Changing a minibinder against a JAB domain-containing protein

The binder covers a mixed surface on its target, a JAB domain-containing protein: a helix face, the edge of a strand and nearby loops, with hydrophobic side chains among polar and charged ones. All structures and outcomes here are model-based predictions, untested by experiment.

Target sequence: MMRLLEDRAIAEYAEHGPGGAKEFVALGFEIDDGADSIVWYRLTNVGGVGEFLVEDAEVKAVLSAFQNSPENALLMSIVLWHSHYITVEPSEADVEHFPEWVNTGMVFHAPSGTTTLYNRAGIIPVSGNADSLRDTMEVGHG

Starting binder, 68 residues: QIDFDDIDLNNPEIFRELAEEYRKAAKSGKTEEFLEKLSEKTGFNTRLLRKIMENIVEADDARRRAQQ

Computed backbone of the complex, before any changes:
Amino acid sequence: MMRLLEDRAIAEYAEHGPGGAKEFVALGFEIDDGADSIVWYRLTNVGGVGEFLVEDAEVKAVLSAFQNSPENALLMSIVLWHSHYITVEPSEADVEHFPEWVNTGMVFHAPSGTTTLYNRAGIIPVSGNADSLRDTMEVGHG
Amino acid sequence: QIDFDDIDLNNPEIFRELAEEYRKAAKSGKTEEFLEKLSEKTGFNTRLLRKIMENIVEADDARRRAQQ
Repeated sequence: MMRLLEDRAIAEYAEHGPGGAKEFVALGFEIDDGADSIVWYRLTNVGGVGEFLVEDAEVKAVLSAFQNSPENALLMSIVLWHSHYITVEPSEADVEHFPEWVNTGMVFHAPSGTTTLYNRAGIIPVSGNADSLRDTMEVGHG
Repeated sequence: QIDFDDIDLNNPEIFRELAEEYRKAAKSGKTEEFLEKLSEKTGFNTRLLRKIMENIVEADDARRRAQQ
């Protein structure tokens, strides 16, 4: 569930403040199950404060875990989620380095509770899409 | 041949090449054959790879439009 991801970011922010909190990262697989659920897999951020960097081997392991799940047959889209503690919006680097094989980026601003959608073209207008993704989350067991 | 372990977000030529090959396969009605070969090389199944390839092609199309 995305709420579990958000709660972790809020706790990280509360413990370490904006200058010390490390970004969390997750990969989500939206599935066509009648409720547009997302299966979430947490990723390990090996970058420093204010950035996220994920090892390719872990991304490959998540893709492998998802494809071996029954939900793979229902795959609709792929989402990349990460947390922010200072700025609400994705950085220029977030947009420029957004992986081409992912449909949608989500950045959660823990202090405000705001989620911003983006892709390589920049910020995606929020007219309903963010609410739909938020309302149908499930936590993956990868 | 595609190696997802070496995908670099800063190397657009890899994505352009993948997109071109997938487009060629689509024009000739051979996308399933393309995906099966890719599956053998990567270990990922064709359902996952189809979504990945569709996303790569869409991203390449958007890049081409932005460069007009």

At the start, the binder's loop at 43–45 lies against the target helix bearing Lys60, Leu63 and Gln67, while its third helix runs past target Met76, Trp101 and Glu100. Every change is in the binder, and each variant is made from and compared with the current lead, initially the starting design.

Does Asn45→Leu hurt predicted binding?

Result: No, it is essentially unchanged. Both residues rest against target Gln67 and hydrogen-bond to it through the backbone, which probably explains the tolerance. Binder Arg47 trades a hydrogen bond to target Ala73 for one to Asn72. The starting design remains the lead.

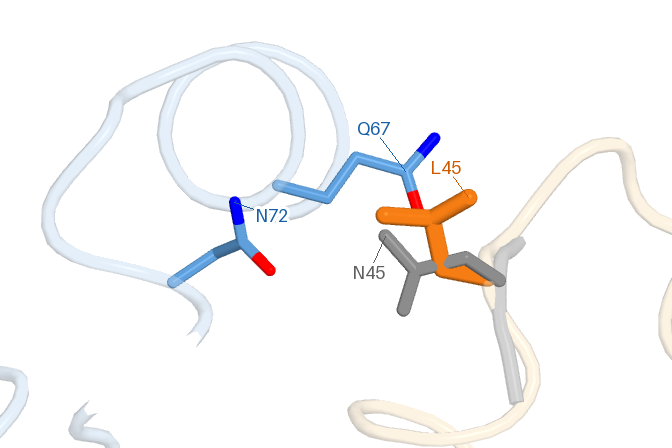
Asn45→Leu beside target Gln67 and Asn72, with the old side chain gray, the new one orange and target residues blue. Each close-up shows one of several predicted models, with close polar atoms joined by dashes; the text follows the consensus of the predictions, so the two can differ.

Would Asp5→Ser + Phe15→Leu + Phe44→Leu make predicted binding any different?

Result: No, essentially no different. Leu44 gives up the ring's contacts with target Lys60 and Ser64 but keeps Leu63 and Gln67, suggesting that a smaller hydrophobic group suffices. Positions 5 and 15 only graze the target, before and after. None of these changes is kept.

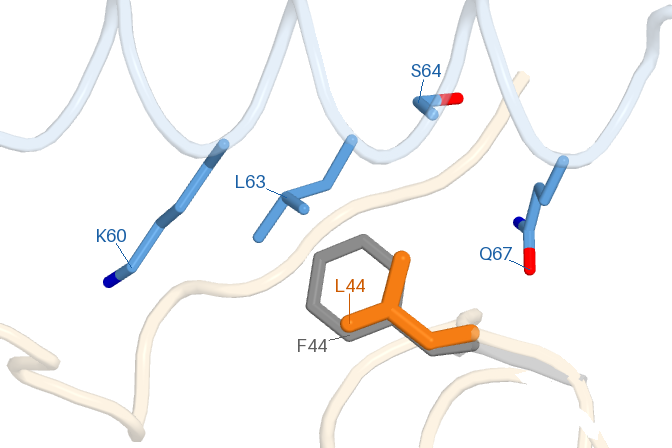
Phe44→Leu with target Lys60, Leu63, Ser64 and Gln67.

Is the Asp5→Met + Leu48→Lys + Lys51→Met variant predicted to bind worse than the current lead?

Result: Yes, far worse, and it cannot be placed reliably on the target. In the lead, binder Leu48 touches target Leu63, and Lys51 lies along target Leu75 and Met76, hydrogen-bonding to the latter's backbone. Putting a charge against leucine and removing a side-chain hydrogen-bond donor could each be costly, but the three changes cannot be separated.

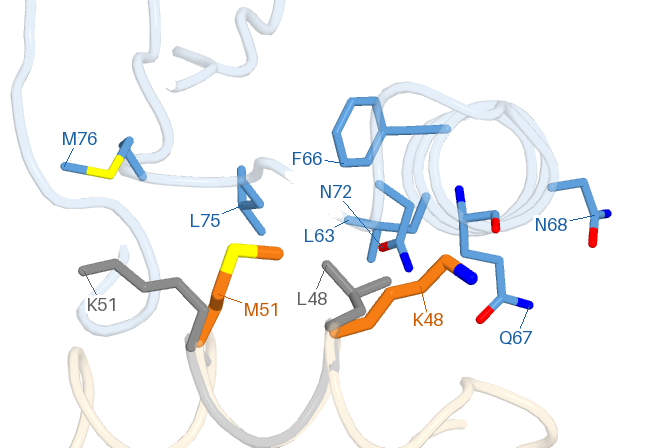
Leu48→Lys + Lys51→Met laid onto the earlier design's pose, near target Leu63, Leu75 and Met76.

Does Asn10→Asp + Phe15→Ile + Phe44→Ile leave predicted binding intact?

Result: No, it impairs binding. Binder position 10 loses its faint contact with target His97, Ile15 still just brushes target Glu100, and Arg47 loses its bond to target Ala73. Ile44 retains the same partners as Leu44 did, target Leu63 and Gln67, so the contacts offer no clear explanation.

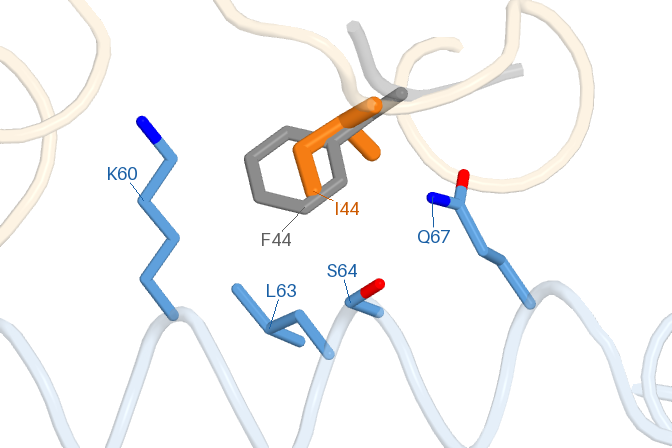
Phe44→Ile with target Lys60, Leu63, Ser64 and Gln67.

Is Ala59→Val expected to hurt binding?

Result: Yes, it hurts. Alanine in the third helix sits against target Glu100; valine also reaches target Arg120, and the binder shifts. Its loop at 42–45 rearranges its hydrogen bonds, and its Phe44 leaves target Lys60 and Ser64. The branched side chain may be too bulky for this close approach.

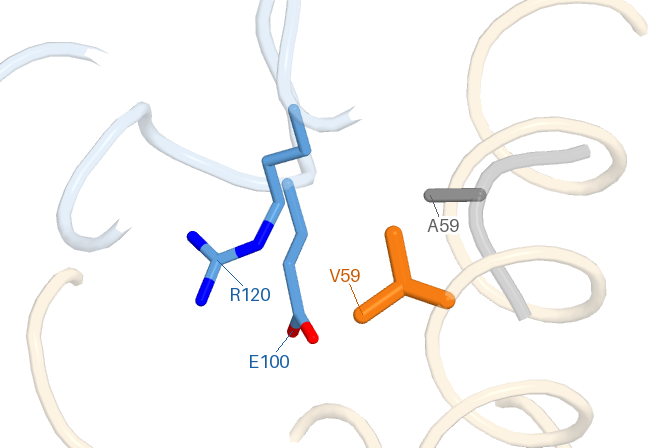
Ala59→Val beside target Glu100 and Arg120.

Would Asn10→Met alter how the binder is predicted to bind?

Result: Yes, it is predicted to bind more strongly. Where asparagine only skimmed target His97, methionine settles against target Val59 and Pro99, and binder Asp8 now meets target Asp56. A flexible nonpolar chain appears to suit this hydrophobic patch and anchor the binder's early loop. This variant becomes the current lead.

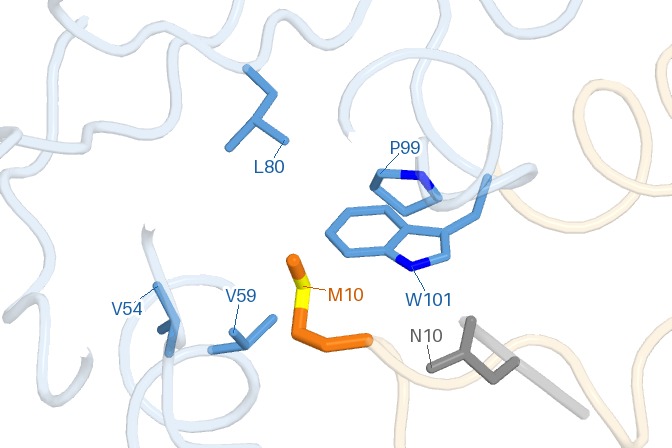
Asn10→Met near target Val59, Pro99 and Trp101, with the old binder laid onto the new pose.

Is the Asn55→Phe variant worse in predicted binding than the current lead?

Result: Yes, worse. Asn55, in the third helix, hydrogen-bonds to target Asn103 and the backbone of Trp101. Phenylalanine spreads farther, touching target Met76, Ser77 and Ile78 too, but makes neither bond. Binder Arg47 and Lys51 also lose their bonds to the target backbone. The extra surface apparently cannot repay the lost polar pairings.

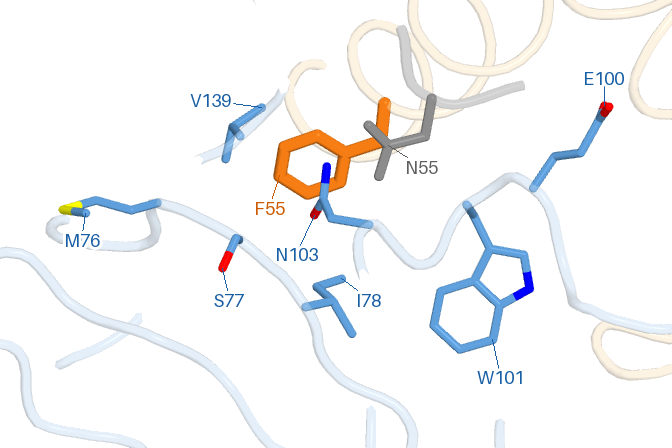
Asn55→Phe among target Met76, Ile78, Trp101 and Asn103.

Does Met10→Trp leave predicted binding intact?

Result: No, it weakens it. Tryptophan keeps target Val59 and Pro99, adds Val54 and Leu80, and hydrogen-bonds to the Val54 backbone. However, binder Asp5 loses a backbone bond to target Lys60, and binder Asp8 leaves target Asp56. The rigid ring may fit only by disturbing its own loop.

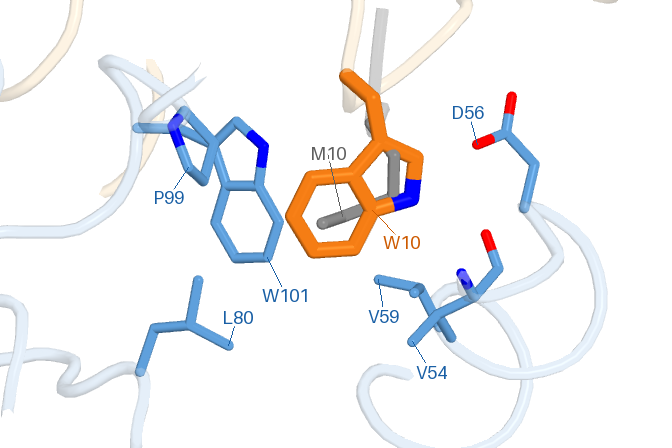
Met10→Trp with target Val54, Val59, Leu80 and Pro99.

Does Leu9→Phe + Met10→Gly hurt predicted binding?

Result: No, it is about the same. Phe9 preserves leucine's backbone bonds to target Asp56 and Trp101 and its contacts with Val59, Lys60 and Trp101, while adding Leu63. Glycine gives up methionine's hydrophobic contacts. A gain at one position may offset a loss at the other. The lead keeps Leu9 and Met10.

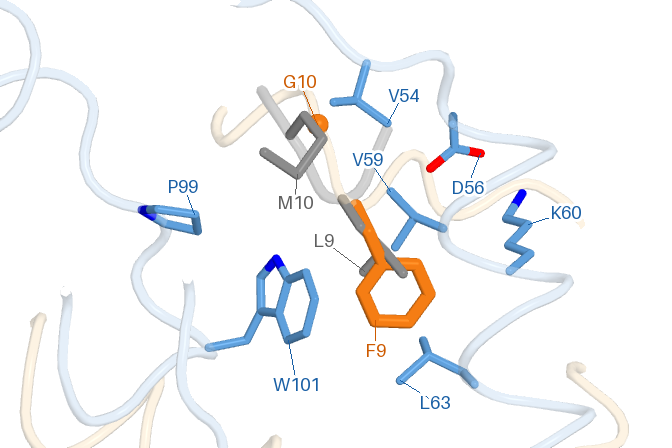
Leu9→Phe + Met10→Gly near target Val59, Leu63, Pro99 and Trp101.

Would Met10→Gly + Ala59→Asn shift predicted binding?

Result: Yes, it is weaker. Asn59 gains hydrogen bonds to the backbone of target Glu100 and Val102. Gly10, though, has no lasting target contact, and binder Leu9 loses both its bond and its packing with target Trp101. The early loop seems to loosen, although either change could be responsible.

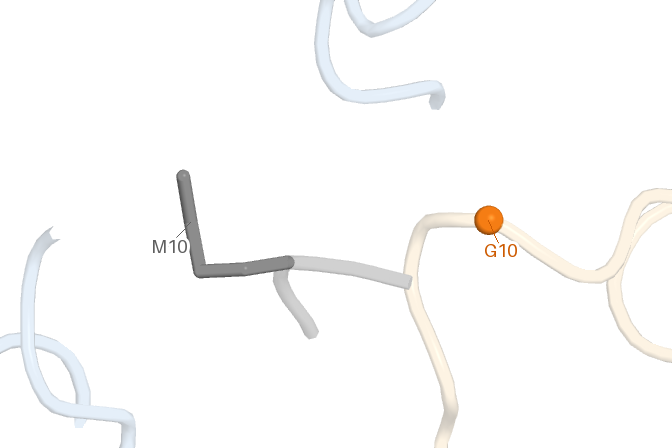
Met10→Gly, with the old binder laid onto the new pose and no target residue close enough to draw.

Is the Leu9→Phe + Phe15→Leu variant predicted to bind worse than the current lead?

Result: No, it's better. Phe9 trades target Val59 for Leu63 and keeps both backbone bonds, while Met10 is still present. In the first helix, Leu15 exchanges target Glu100 for Pro99 and stays against Trp101. Binder Ile52 also reaches target Leu63. Better matching of nonpolar surfaces is a plausible reason, and the pair is carried forward together in the new lead.

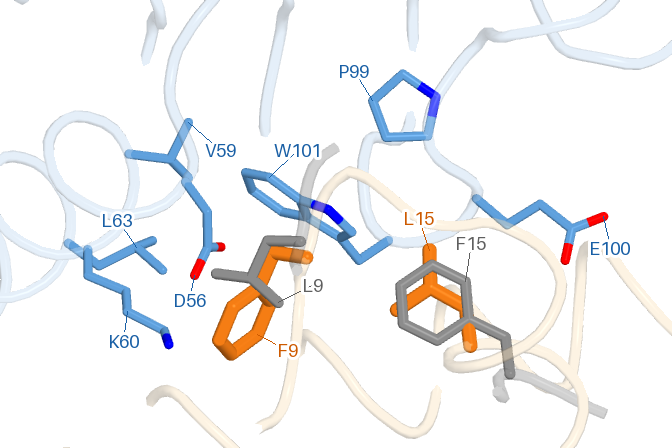
Leu9→Phe + Phe15→Leu with target Leu63, Pro99, Glu100 and Trp101.

Does Phe44→His + Ala59→Arg leave predicted binding intact?

Result: No, it impairs it severely, and no dependable binding arrangement emerges. Histidine makes the group that covered target Leu63 more polar. Arginine might seem a partner for target Glu100, but it is far larger than alanine, and positive target Arg120 is nearby. Either change, or both, could be to blame.

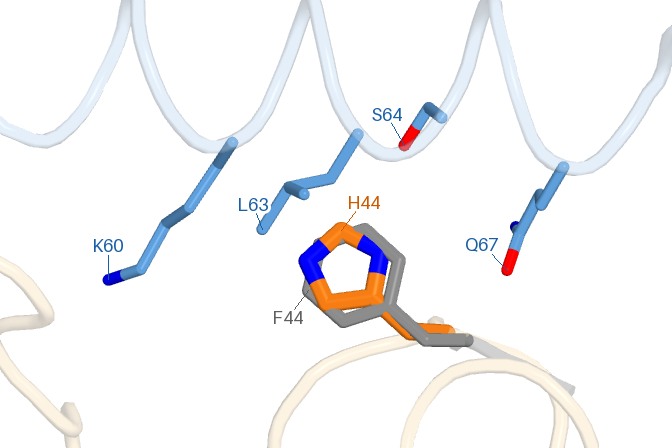
Phe44→His with target Lys60, Leu63, Ser64 and Gln67.

Does Asp6→Asn + Arg16→Lys + Phe44→Leu hurt predicted binding?

Result: No, it helps. Binder Arg16 stood near the like charge of target Arg120, whereas Lys16 has no persistent target contact, which may ease repulsion. Leu44 retains target Leu63, Ser64 and Gln67, releasing Lys60. Position 6 makes no stable contact either way. No single change can be credited, and all three enter the new lead.

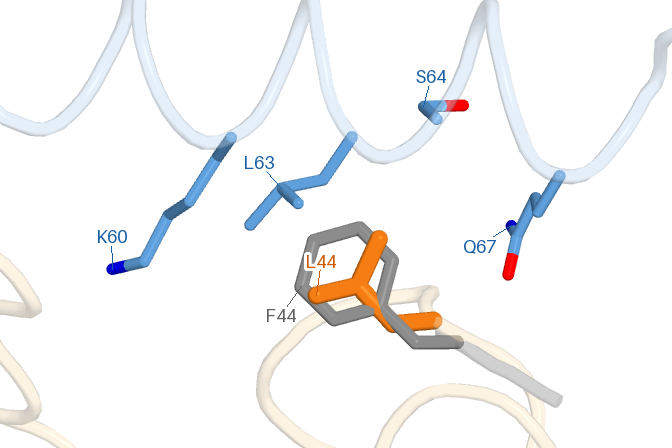
Phe44→Leu beside target Lys60, Leu63, Ser64 and Gln67.

Would Leu15→Tyr make the modelled binding any different?

Result: Yes, weaker. Tyrosine keeps target Pro99 and Trp101, adds Glu100 and hydrogen-bonds to Trp101. These gains do not explain the decline; perhaps the larger, more polar ring is harder to accommodate. Leu15 stays.

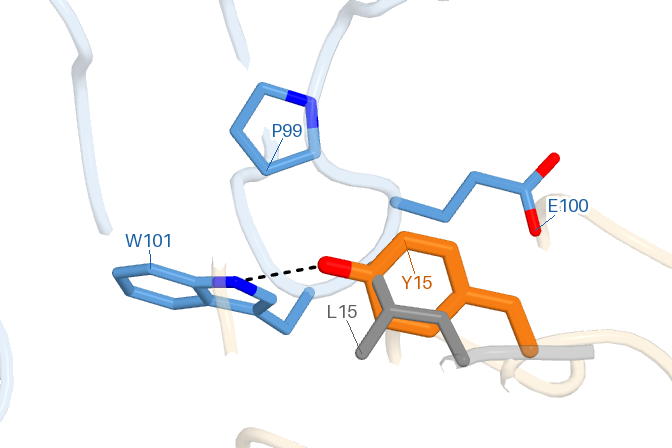
Leu15→Tyr with target Pro99, Glu100 and Trp101.

Is the Arg63→His variant predicted to bind worse than the current lead?

Result: No, they're comparable. Late in the third helix, Arg63 forms a salt bridge with target Glu100 but also lies near target Arg120. Histidine loses the bridge and only brushes Arg120, so attraction and repulsion may vanish together. The lead retains Arg63.

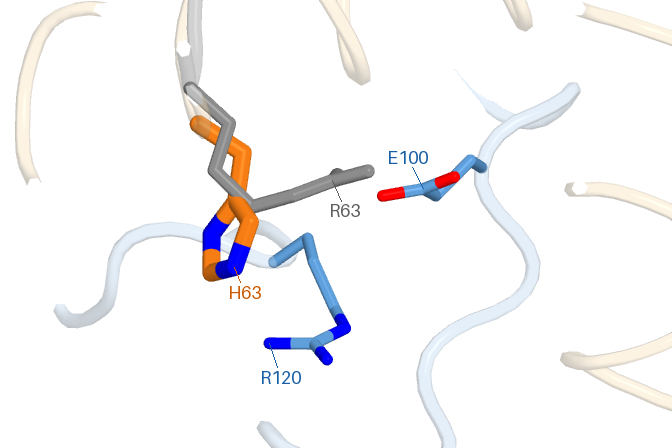
Arg63→His beside target Glu100 and Arg120.

Does Asp8→Leu + Lys51→Asp + Ile56→Phe leave predicted binding intact?

Result: No, it is far weaker. Leu8 removes a like-charge pairing with target Asp56, which should be harmless or helpful. But Asp51 loses lysine's hydrogen bond to the target Met76 backbone, and binder position 56 leaves target Trp101 for Glu100. These two losses are the likelier causes, though neither is isolated.

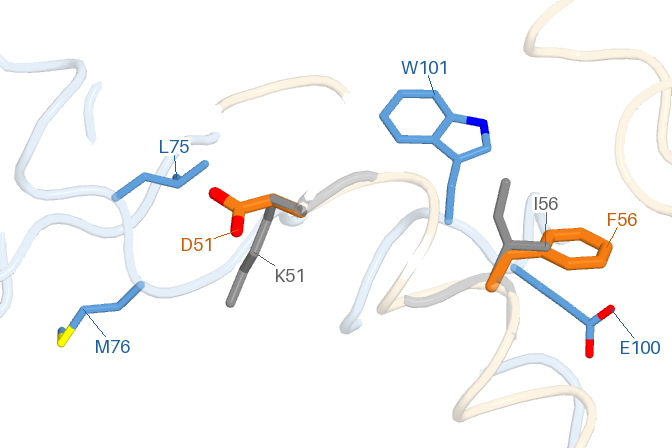
Ile56→Phe + Lys51→Asp with target Leu75, Met76, Glu100 and Trp101.

The best design overall carries Asp6→Asn + Leu9→Phe + Asn10→Met + Phe15→Leu + Arg16→Lys + Phe44→Leu. It is predicted to bind far better than the start, with a confidently modelled interface.

Final binder: QIDFDNIDFMNPEILKELAEEYRKAAKSGKTEEFLEKLSEKTGLNTRLLRKIMENIVEADDARRRAQQ

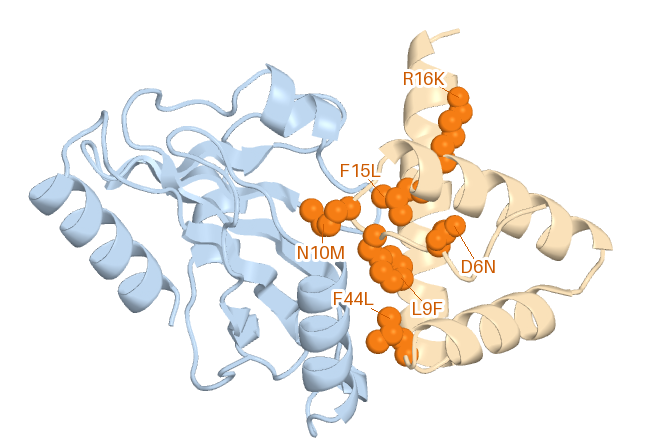
The final complex, with the target pale blue, the binder pale orange and side chains that differ from the start as orange spheres.

On this target, the predictions favor nonpolar side chains of well-matched size around Val59, Leu63, Pro99 and Trp101. Binder Met10 has the clearest individual support, outdoing both asparagine and tryptophan. Phe9 and Leu15 work as a pair, while Leu44, Leu48, Ile52 and Ile56 complete the cover over target Leu63 and Trp101.

The predictions also favor keeping the polar links: binder Asn55 to target Trp101 and Asn103 and, less certainly, binder Lys51 to the target Met76 backbone. Binder positions 9, 43 and 45 supply backbone hydrogen bonds, and position 59 does best as a small alanine. Positions 45 and 63 each tolerate the substitute tried.

Avoid tryptophan at binder position 10, tyrosine at 15, phenylalanine at 55 and added bulk at 59, and be wary of polar or charged groups against target Leu63. Touching more of this target does not by itself improve predicted binding.